The target was formate dehydrogenase subunit delta from Spongiibacteraceae.

Target sequence: MTNVTTNTLDSAEHLVRMANSIAENLRHGASSDSDAAQQVAHHLRRFWAGSMKTQLKQYVLAGGQGLSDVARQAIDLIG

Starting antibody Fv, numbered sequentially along each chain: VH: EVQLQQSGTVLARPGASVKMSCEASGYDIIFHALHWVKQRPGQGLEWIGAIYLNDGDTSYIQKFKGKAKLTAVTSTTSVYMELSSLTNEDSAVYYCTLFDHFKLGTYWGQGTLVTVSA VL: EIVLTQSPVTLSVTPGDSVSLSCRASRDVRNFIHWFQQTSHESPRLLIKYAKILQSGIPSRFSGSGSGTDFTLSINSVETEDFGMYFCQQVPDTDSTFGGGTKLEIK

Predicted starting complex, target first:
Amino acid sequence: MTNVTTNTLDSAEHLVRMANSIAENLRHGASSDSDAAQQVAHHLRRFWAGSMKTQLKQYVLAGGQGLSDVARQAIDLIG
Amino acid sequence: EVQLQQSGTVLARPGASVKMSCEASGYDIIFHALHWVKQRPGQGLEWIGAIYLNDGDTSYIQKFKGKAKLTAVTSTTSVYMELSSLTNEDSAVYYCTLFDHFKLGTYWGQGTLVTVSA
Amino acid sequence: EIVLTQSPVTLSVTPGDSVSLSCRASRDVRNFIHWFQQTSHESPRLLIKYAKILQSGIPSRFSGSGSGTDFTLSINSVETEDFGMYFCQQVPDTDSTFGGGTKLEIK
Repeated sequence: MTNVTTNTLDSAEHLVRMANSIAENLRHGASSDSDAAQQVAHHLRRFWAGSMKTQLKQYVLAGGQGLSDVARQAIDLIG
Repeated sequence: EVQLQQSGTVLARPGASVKMSCEASGYDIIFHALHWVKQRPGQGLEWIGAIYLNDGDTSYIQKFKGKAKLTAVTSTTSVYMELSSLTNEDSAVYYCTLFDHFKLGTYWGQGTLVTVSA
Repeated sequence: EIVLTQSPVTLSVTPGDSVSLSCRASRDVRNFIHWFQQTSHESPRLLIKYAKILQSGIPSRFSGSGSGTDFTLSINSVETEDFGMYFCQQVPDTDSTFGGGTKLEIK
């Protein structure tokens, strides 16, 4: 229990930072937040492990604190 | 910064198997996937598959299922690709590559040349 | 399978010329096209991501345009270091393919 909980929190911090960084980088070249979110979602689908996507979706369901608006939209798009 | 170091040139006979490596280093590298790409001389690039460092999950394009096998060493950030039942068509340079989650850049290893000859 | 057709196969130019390289997809790939450069005995490097976004560190003479099935890489005022191979790559959810490449060579 404790080790699983601790690892989940550590991974969530890294996933949030990475998702926000992706969103920030793709936002500069996008025509809208919606366009940026689509590009972020594509990056997650293509380059993120399934376990990482699942963990980040669970984090959003738990409130998603710290995620940017574009990153949050993208996570909703990946299903 | 991300660096990908690949193992050296391999000479093999038809029907053999070879194993090559890609060692990755960089910030949060464990949260990345390593992708593998084939390039025959004078030809374009072919995506083979990917391995996810954090959970060891793999994905392959259909053409390379059964031909290529990707494995990772959990105590290091080294990935191995094994090619089996070699033929002349397997003679190529094989690259490992990574699309990073921070700057959204790509990093490529220097390539491993595999030559299959009777 | 999505086929990417690059044209021309070879483009011979003089430094200072402006050029356009074409990549056509067999199906709609939206904006999920990346462009790579491979000069001489080196690994490919990313130039343009998601059809239009210039990669950090790439000179502004490179630009990308297009969506759907037709994509263009443009080089404004070719420099001697630009000669080499150019590949487009489509990166959908499941599979990835590369185009056959365009060789940019000195006239």

Every structure and binding effect described here was inferred by computation, and none was observed in an experiment.

We begin with L:Arg30 to Thr. (L: marks the binder's light chain and H: its heavy chain, and residues without a prefix belong to the target.) This arginine sat in CDR-L1 and only grazed the target's Gln38. The substitution left the predicted grip about as it was. The threonine made no lasting contact, which suggested that the long, charged side chain had contributed little. The starting design remained the current lead.

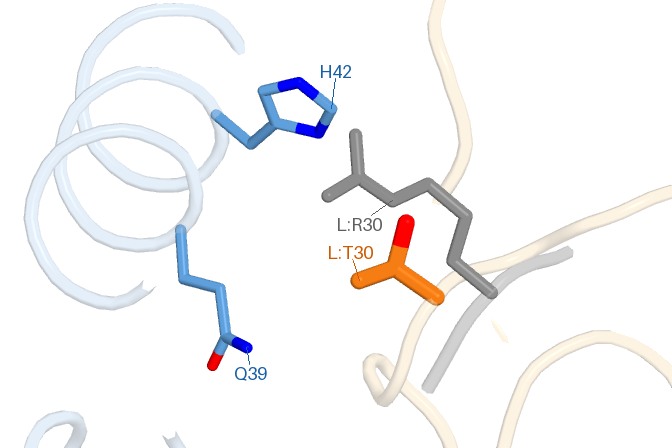
L:Arg30 to Thr near the target's Gln39 and His42, with the old side chain in gray, the new one in orange and target residues in blue. In every panel, a dashed line is a polar contact in that particular model; the discussion ignores those that don't recur across predictions.

The next mutant carried H:Tyr52 to Arg, in CDR-H2. The tyrosine hydrogen-bonded to the backbone of Arg46 and rested against Trp48 and Ala49. With arginine there, the binder likely ranked below the current lead. The mutant could not be placed reliably on the target, so there were no new contacts to read. Losing the ring, and bringing a positive charge toward Arg46, may both have hurt.

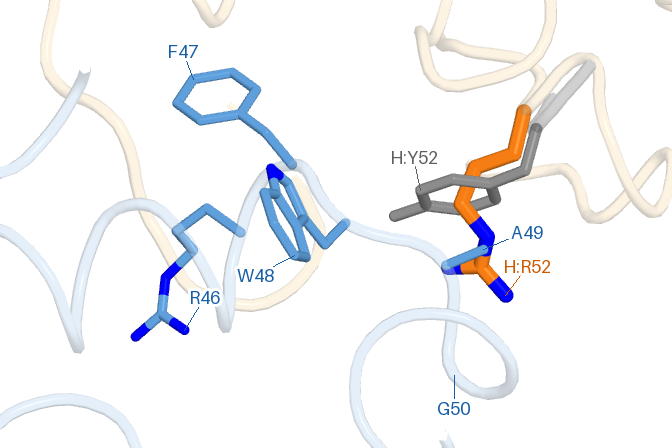
H:Tyr52 to Arg, with the target's Arg46 through Gly50.

Then came a pair, H:Asp28 to Asn and H:Tyr52 to Lys. The aspartate, in CDR-H1, lay against His14 and hydrogen-bonded to it, while the tyrosine held the stretch around Trp48. This variant looked, in the model, like a far worse binder than the current lead. Its position on the target was again uncertain. Lysine plausibly shared arginine's drawbacks, but the blame could not be divided between the two substitutions.

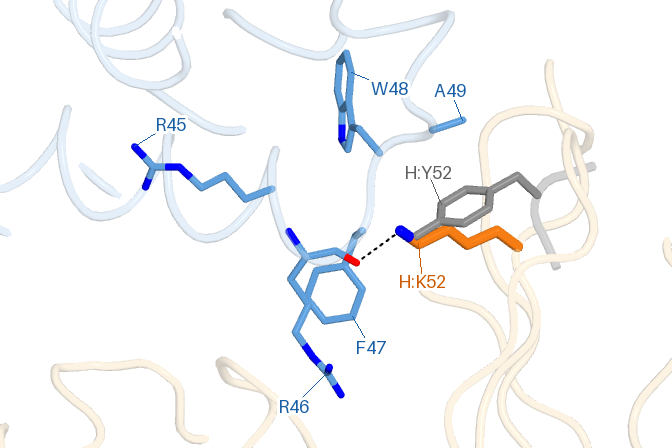
H:Tyr52 to Lys, with the target's Arg45 through Ala49.

Staying in CDR-H2, consider H:Asn54 to Ser. The asparagine hydrogen-bonded to Ser51 and leaned on Met52. The computed hold on the target was essentially unchanged, and the current lead stayed. The shorter serine only brushed Ala49, Ser51 and Met52, so the asparagine's hydrogen bond was apparently dispensable, perhaps because water could take its place.

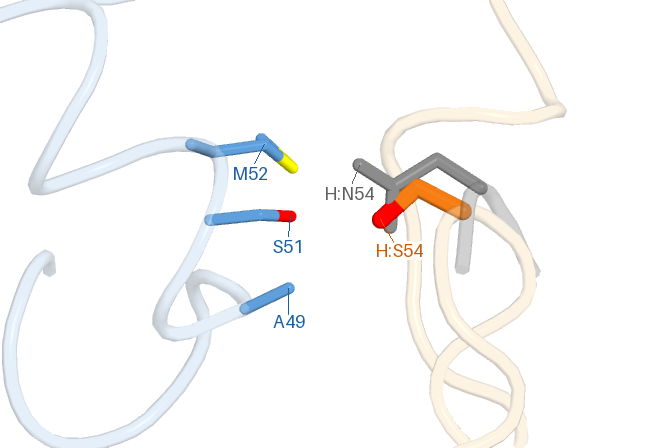
H:Asn54 to Ser, beside the target's Ala49, Ser51 and Met52.

Another mutant had H:Asp28 to Gln on its own, replacing the acid that bonded to His14. The prediction placed it below the current lead. Glutamine still touched His14, but without the hydrogen bond. A short, negatively charged side chain may have suited this spot, with the target's Arg17 close by.

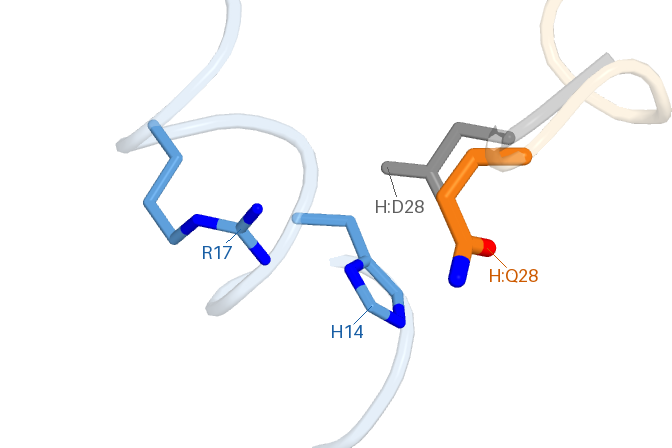
H:Asp28 to Gln, with the target's His14 and Arg17.

The same position changed in the following mutant, which combined H:Asp28 to Tyr with L:Tyr50 to Phe. The aspartate's partner was His14, and the CDR-L2 tyrosine lay against Leu26 and Gln39. This variant looked like a weaker binder than the current lead in the calculation.

Yet H:Tyr28 hydrogen-bonded to His14 and Arg17 and pressed against His14 and Met18. Meanwhile L:Phe50 kept Leu26 but lost Gln39, and H:His101 no longer rested on His43. Either substitution could have been responsible. Every replacement of H:Asp28 had removed its charge, which offered one possible explanation, and a richer set of local contacts was evidently no guarantee.

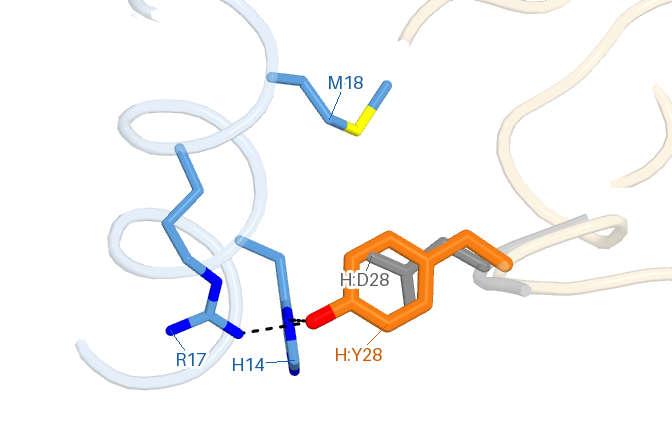
H:Asp28 to Tyr, with the target's His14, Arg17 and Met18.

Now to CDR-L3, with L:Val91 to Ile and L:Ser96 to Asp. The valine sat against His42, Arg46 and Phe47, and its backbone hydrogen-bonded to His42. The serine scarcely reached Arg46. Together, the substitutions tightened the predicted grip, and this mutant became the current lead.

Isoleucine kept the valine's contacts, while the aspartate formed a salt bridge with Arg46. That was an appealing explanation, since L:Asp93 already paired with the neighboring Arg45. But the larger isoleucine might also have filled its space better, and neither substitution was tried alone.

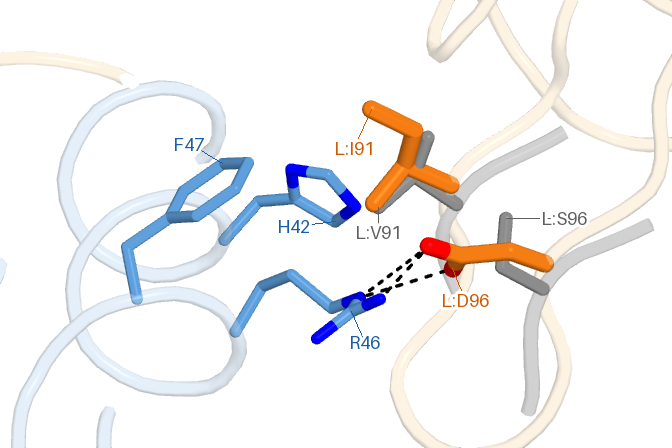
L:Val91 to Ile and L:Ser96 to Asp, with the target's His42, Arg46 and Phe47.

On that background came L:Asn31 to Thr, in CDR-L1, where the asparagine made only glancing contact with Gln39. With threonine, the binder likely ranked above the current lead, and it took over that role.

The threonine hydrogen-bonded to Gln39, perhaps because its branched side chain held a hydroxyl in a suitable position. Other contacts moved too. Asn25 lost its hydrogen bond to the backbone of H:Phe102 but gained bonds to the backbone of H:Lys103 and to L:Lys49, and H:Leu104 reached His43. The benefit may therefore have extended beyond the local bond.

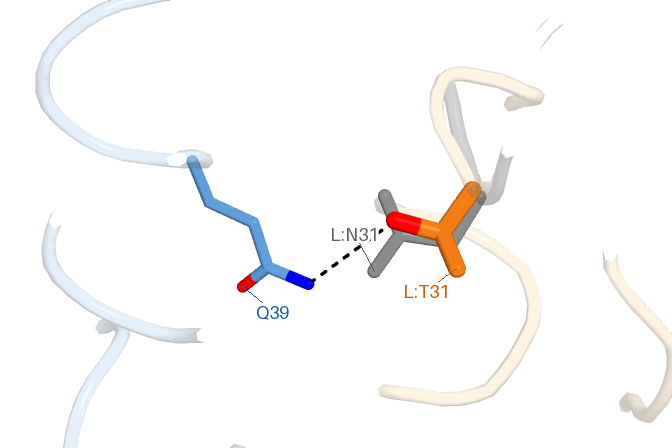
L:Asn31 to Thr, with the target's Gln39.

Back in CDR-H1, the next substitution was H:Ala33 to Met. The alanine was only just in contact with Phe47. The methionine variant was predicted to be a far worse binder than the current lead.

The new side chain reached Trp48 and Ala49, but its neighbors rearranged. H:Tyr52 lost Phe47 and its hydrogen bond to the Arg46 backbone, and met Met52 instead. H:Phe31 left Met52 and picked up Ser11, while H:Phe102 touched Arg17. The likely trouble was too much bulk in a tight space.

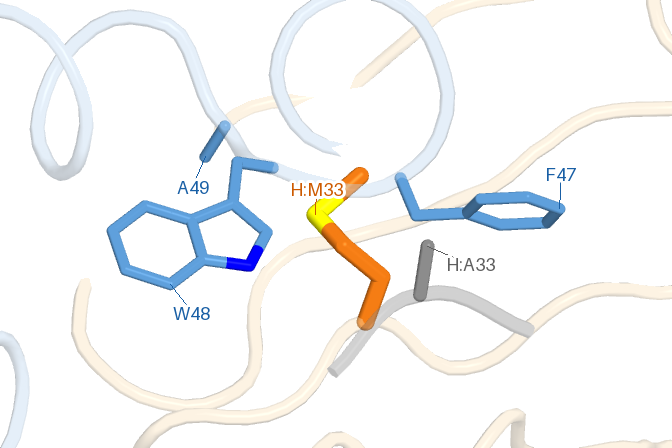
H:Ala33 to Met, with the target's Phe47, Trp48 and Ala49.

What about H:Ala33 to Val, a smaller step up from the methyl group beside Phe47? The modelled grip was loosened, though less severely than with methionine. Valine settled against Phe47, but Arg46 lost its contact with the framework residue H:Trp47 and its hydrogen bond to the backbone of L:Thr94. H:Asp55 also lost its bond to Ser51. Even a modest enlargement seemed to wedge the surrounding surfaces apart.

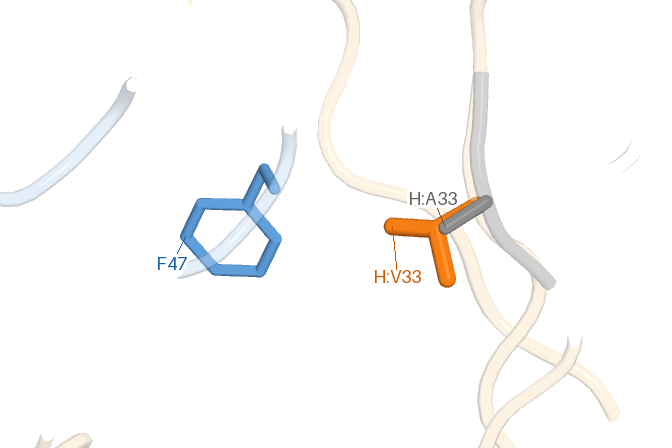
H:Ala33 to Val, with the target's Phe47.

The next mutant had H:Tyr52 to Asn. In the current lead, the tyrosine spanned Phe47, Trp48 and Ala49 and bonded to the Arg46 backbone. With asparagine, the binder likely fell below the current lead. Only the contact with Ala49 remained, and the backbone of L:Thr94 also let go of Arg46. Asparagine was neutral, so positive charge could not be the whole story at this position. What all the replacements lacked was tyrosine's broad ring tipped with a hydroxyl.

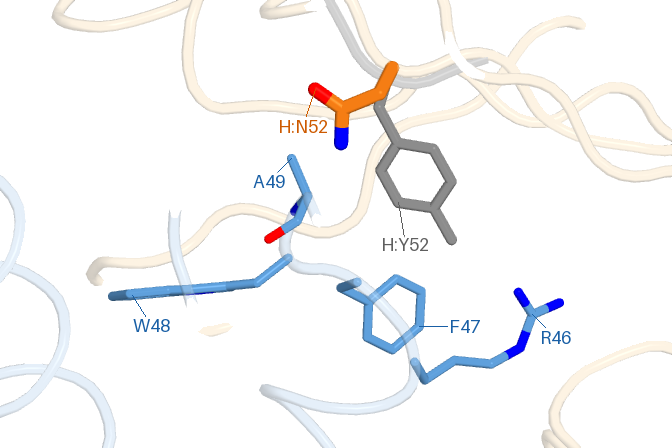
H:Tyr52 to Asn, with the target's Arg46 through Ala49.

Turning to CDR-H3, we come to H:Phe99 to Asp. The phenylalanine rested against His43 and Phe47. This variant looked like a better binder in the prediction, and it became the current lead, carrying the earlier light-chain substitutions with it.

The aspartate kept only the contact with Phe47. Over in CDR-H2, H:Asp55 drew up against Ser51 and gained hydrogen bonds to the backbone of Gly50 and Ser51. The recently acquired contacts of H:Lys103 and L:Lys49 with Asn25, and of H:Leu104 with His43, disappeared. The local contacts did not explain the gain, although removing a bulky ring may have let the heavy chain sit more comfortably.

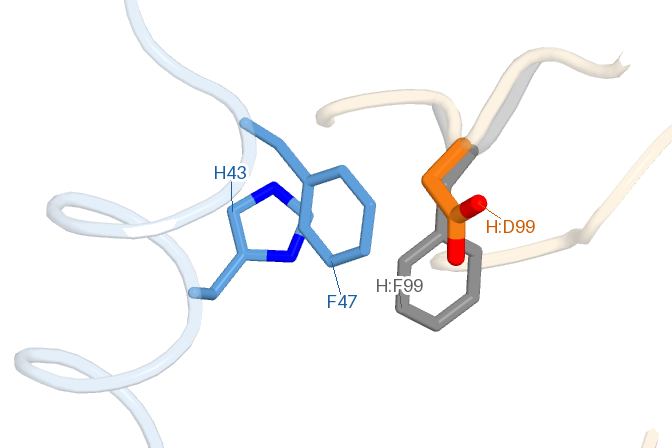
H:Phe99 to Asp, with the target's His43 and Phe47.

Another aromatic residue changed with L:Phe32 to Leu, in CDR-L1, where the ring lay against Gln39 and His42. The predicted grip stayed about the same, and the substitution was not carried forward. Leucine kept His42 but not Gln39, and L:Ile91 lost touch with Arg46. A hydrophobic side chain against His42 seemed sufficient, with or without a ring.

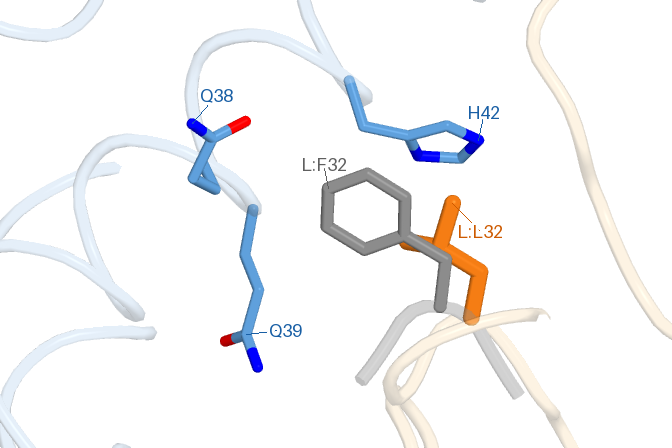
L:Phe32 to Leu, with the target's Gln38, Gln39 and His42.

Next was H:His32 to Asp, at a CDR-H1 position with no persistent contact with the target. With this substitution, the binder likely ranked far below the current lead. The aspartate just grazed Phe47, while H:Asp55 eased away from Ser51 and H:His101 from Ile22. Those small changes hardly accounted for so large a drop. The histidine may have been supporting the shape of the binding loops.

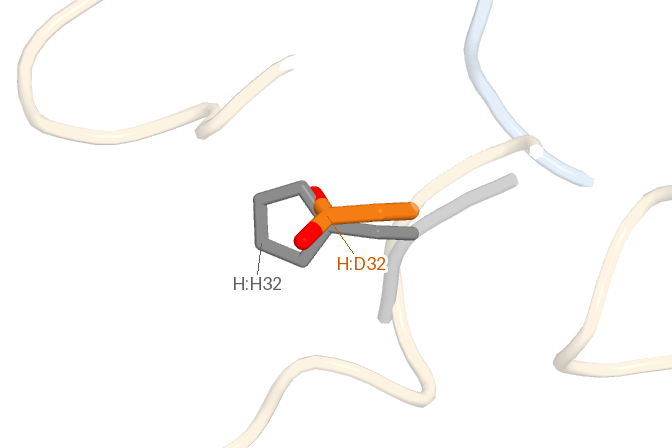
H:His32 to Asp, with no target residue near enough to be drawn.

H:Ala33 to Met then came up again, now in the design containing H:Asp99, where the alanine still lightly touched Phe47. The variant looked like a much poorer binder than the current lead in the model.

Methionine contacted Phe47, Trp48, Ala49 and Met52, and the whole binder shifted on the target. H:Tyr52 gained Met52, and H:Asp57 reached Ala49 and the Gly50 backbone. But H:Phe31 lost Met18 and Met52, and H:Tyr52 again lost its bond to the Arg46 backbone. Crowding remained the likeliest explanation on both backgrounds.

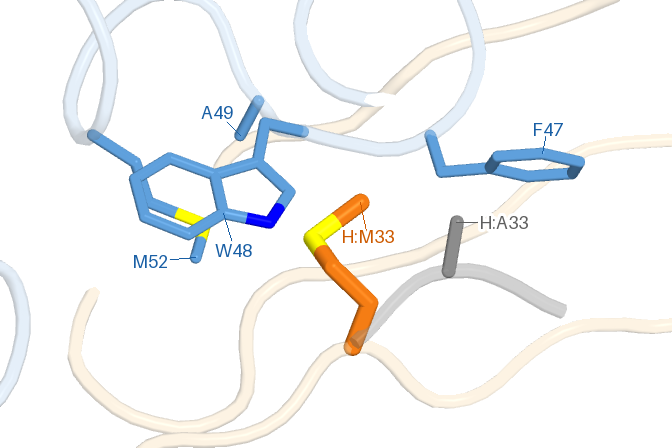
H:Ala33 to Met, with the target's Phe47, Trp48, Ala49 and Met52.

Over in CDR-L1, L:Arg30 to Leu replaced the arginine that skimmed Gln38. The computed grip was about unchanged, and the current lead stayed. Leucine touched Gln38 just as lightly. Charged, polar and hydrophobic side chains had all fared similarly here, as might be expected at the rim of an interface.

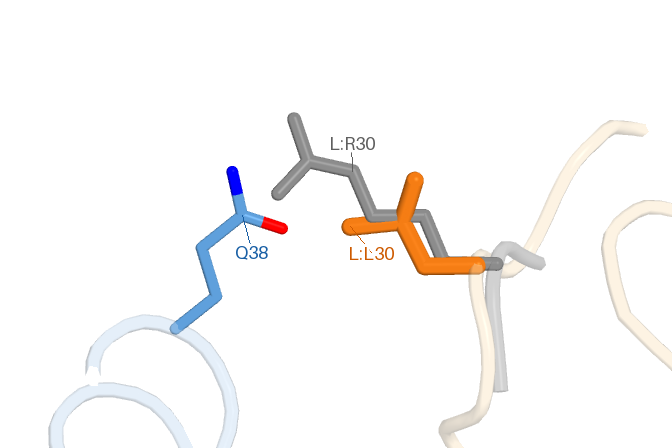
L:Arg30 to Leu, with the target's Gln38.

The best design overall thus carried L:Asn31 to Thr, L:Val91 to Ile, L:Ser96 to Asp and H:Phe99 to Asp. It was predicted to bind far better than the starting antibody, with moderate confidence in the modelled interface.

Final sequence: VH: EVQLQQSGTVLARPGASVKMSCEASGYDIIFHALHWVKQRPGQGLEWIGAIYLNDGDTSYIQKFKGKAKLTAVTSTTSVYMELSSLTNEDSAVYYCTLDDHFKLGTYWGQGTLVTVSA VL: EIVLTQSPVTLSVTPGDSVSLSCRASRDVRTFIHWFQQTSHESPRLLIKYAKILQSGIPSRFSGSGSGTDFTLSINSVETEDFGMYFCQQIPDTDDTFGGGTKLEIK

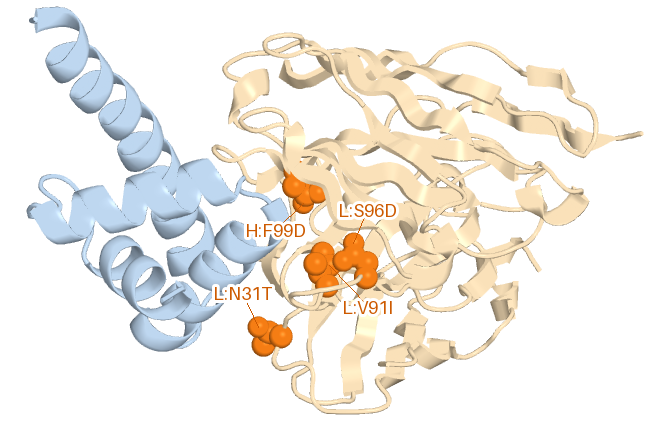
The whole final complex, with the target in pale blue, the binder in pale orange and the side chains that differ from the start as orange spheres.

So what did this target want? The predictions favored covering its hydrophobic surface with well-fitted side chains. H:Tyr52 lay across Phe47, Trp48 and Ala49 while bonding to the Arg46 backbone. H:Phe31, H:His101, H:Phe102 and H:Leu104 covered the patch that included Met18, Ile22 and Leu26, with H:His101 also hydrogen-bonding to His43 and Trp48, although these positions were never varied.

Around that core, the predictions favored acids at L:93 and L:96 facing Arg45 and Arg46, the latter tested only together with L:Ile91. They also favored a threonine at L:31 bonding to Gln39, and aspartate over phenylalanine at H:99. Leucine served about as well as phenylalanine at L:32, serine as well as asparagine at H:54, and L:30 accepted every side chain tried.

The predictions argued against enlarging H:Ala33, against giving up H:Tyr52 for a basic or small polar residue, and against putting an acid in place of H:His32. They also favored keeping H:Asp28, though its contact with His14 was seen in the starting model and was not among the final design's main contacts. Above all, they favored side chains that fitted without displacing their neighbors.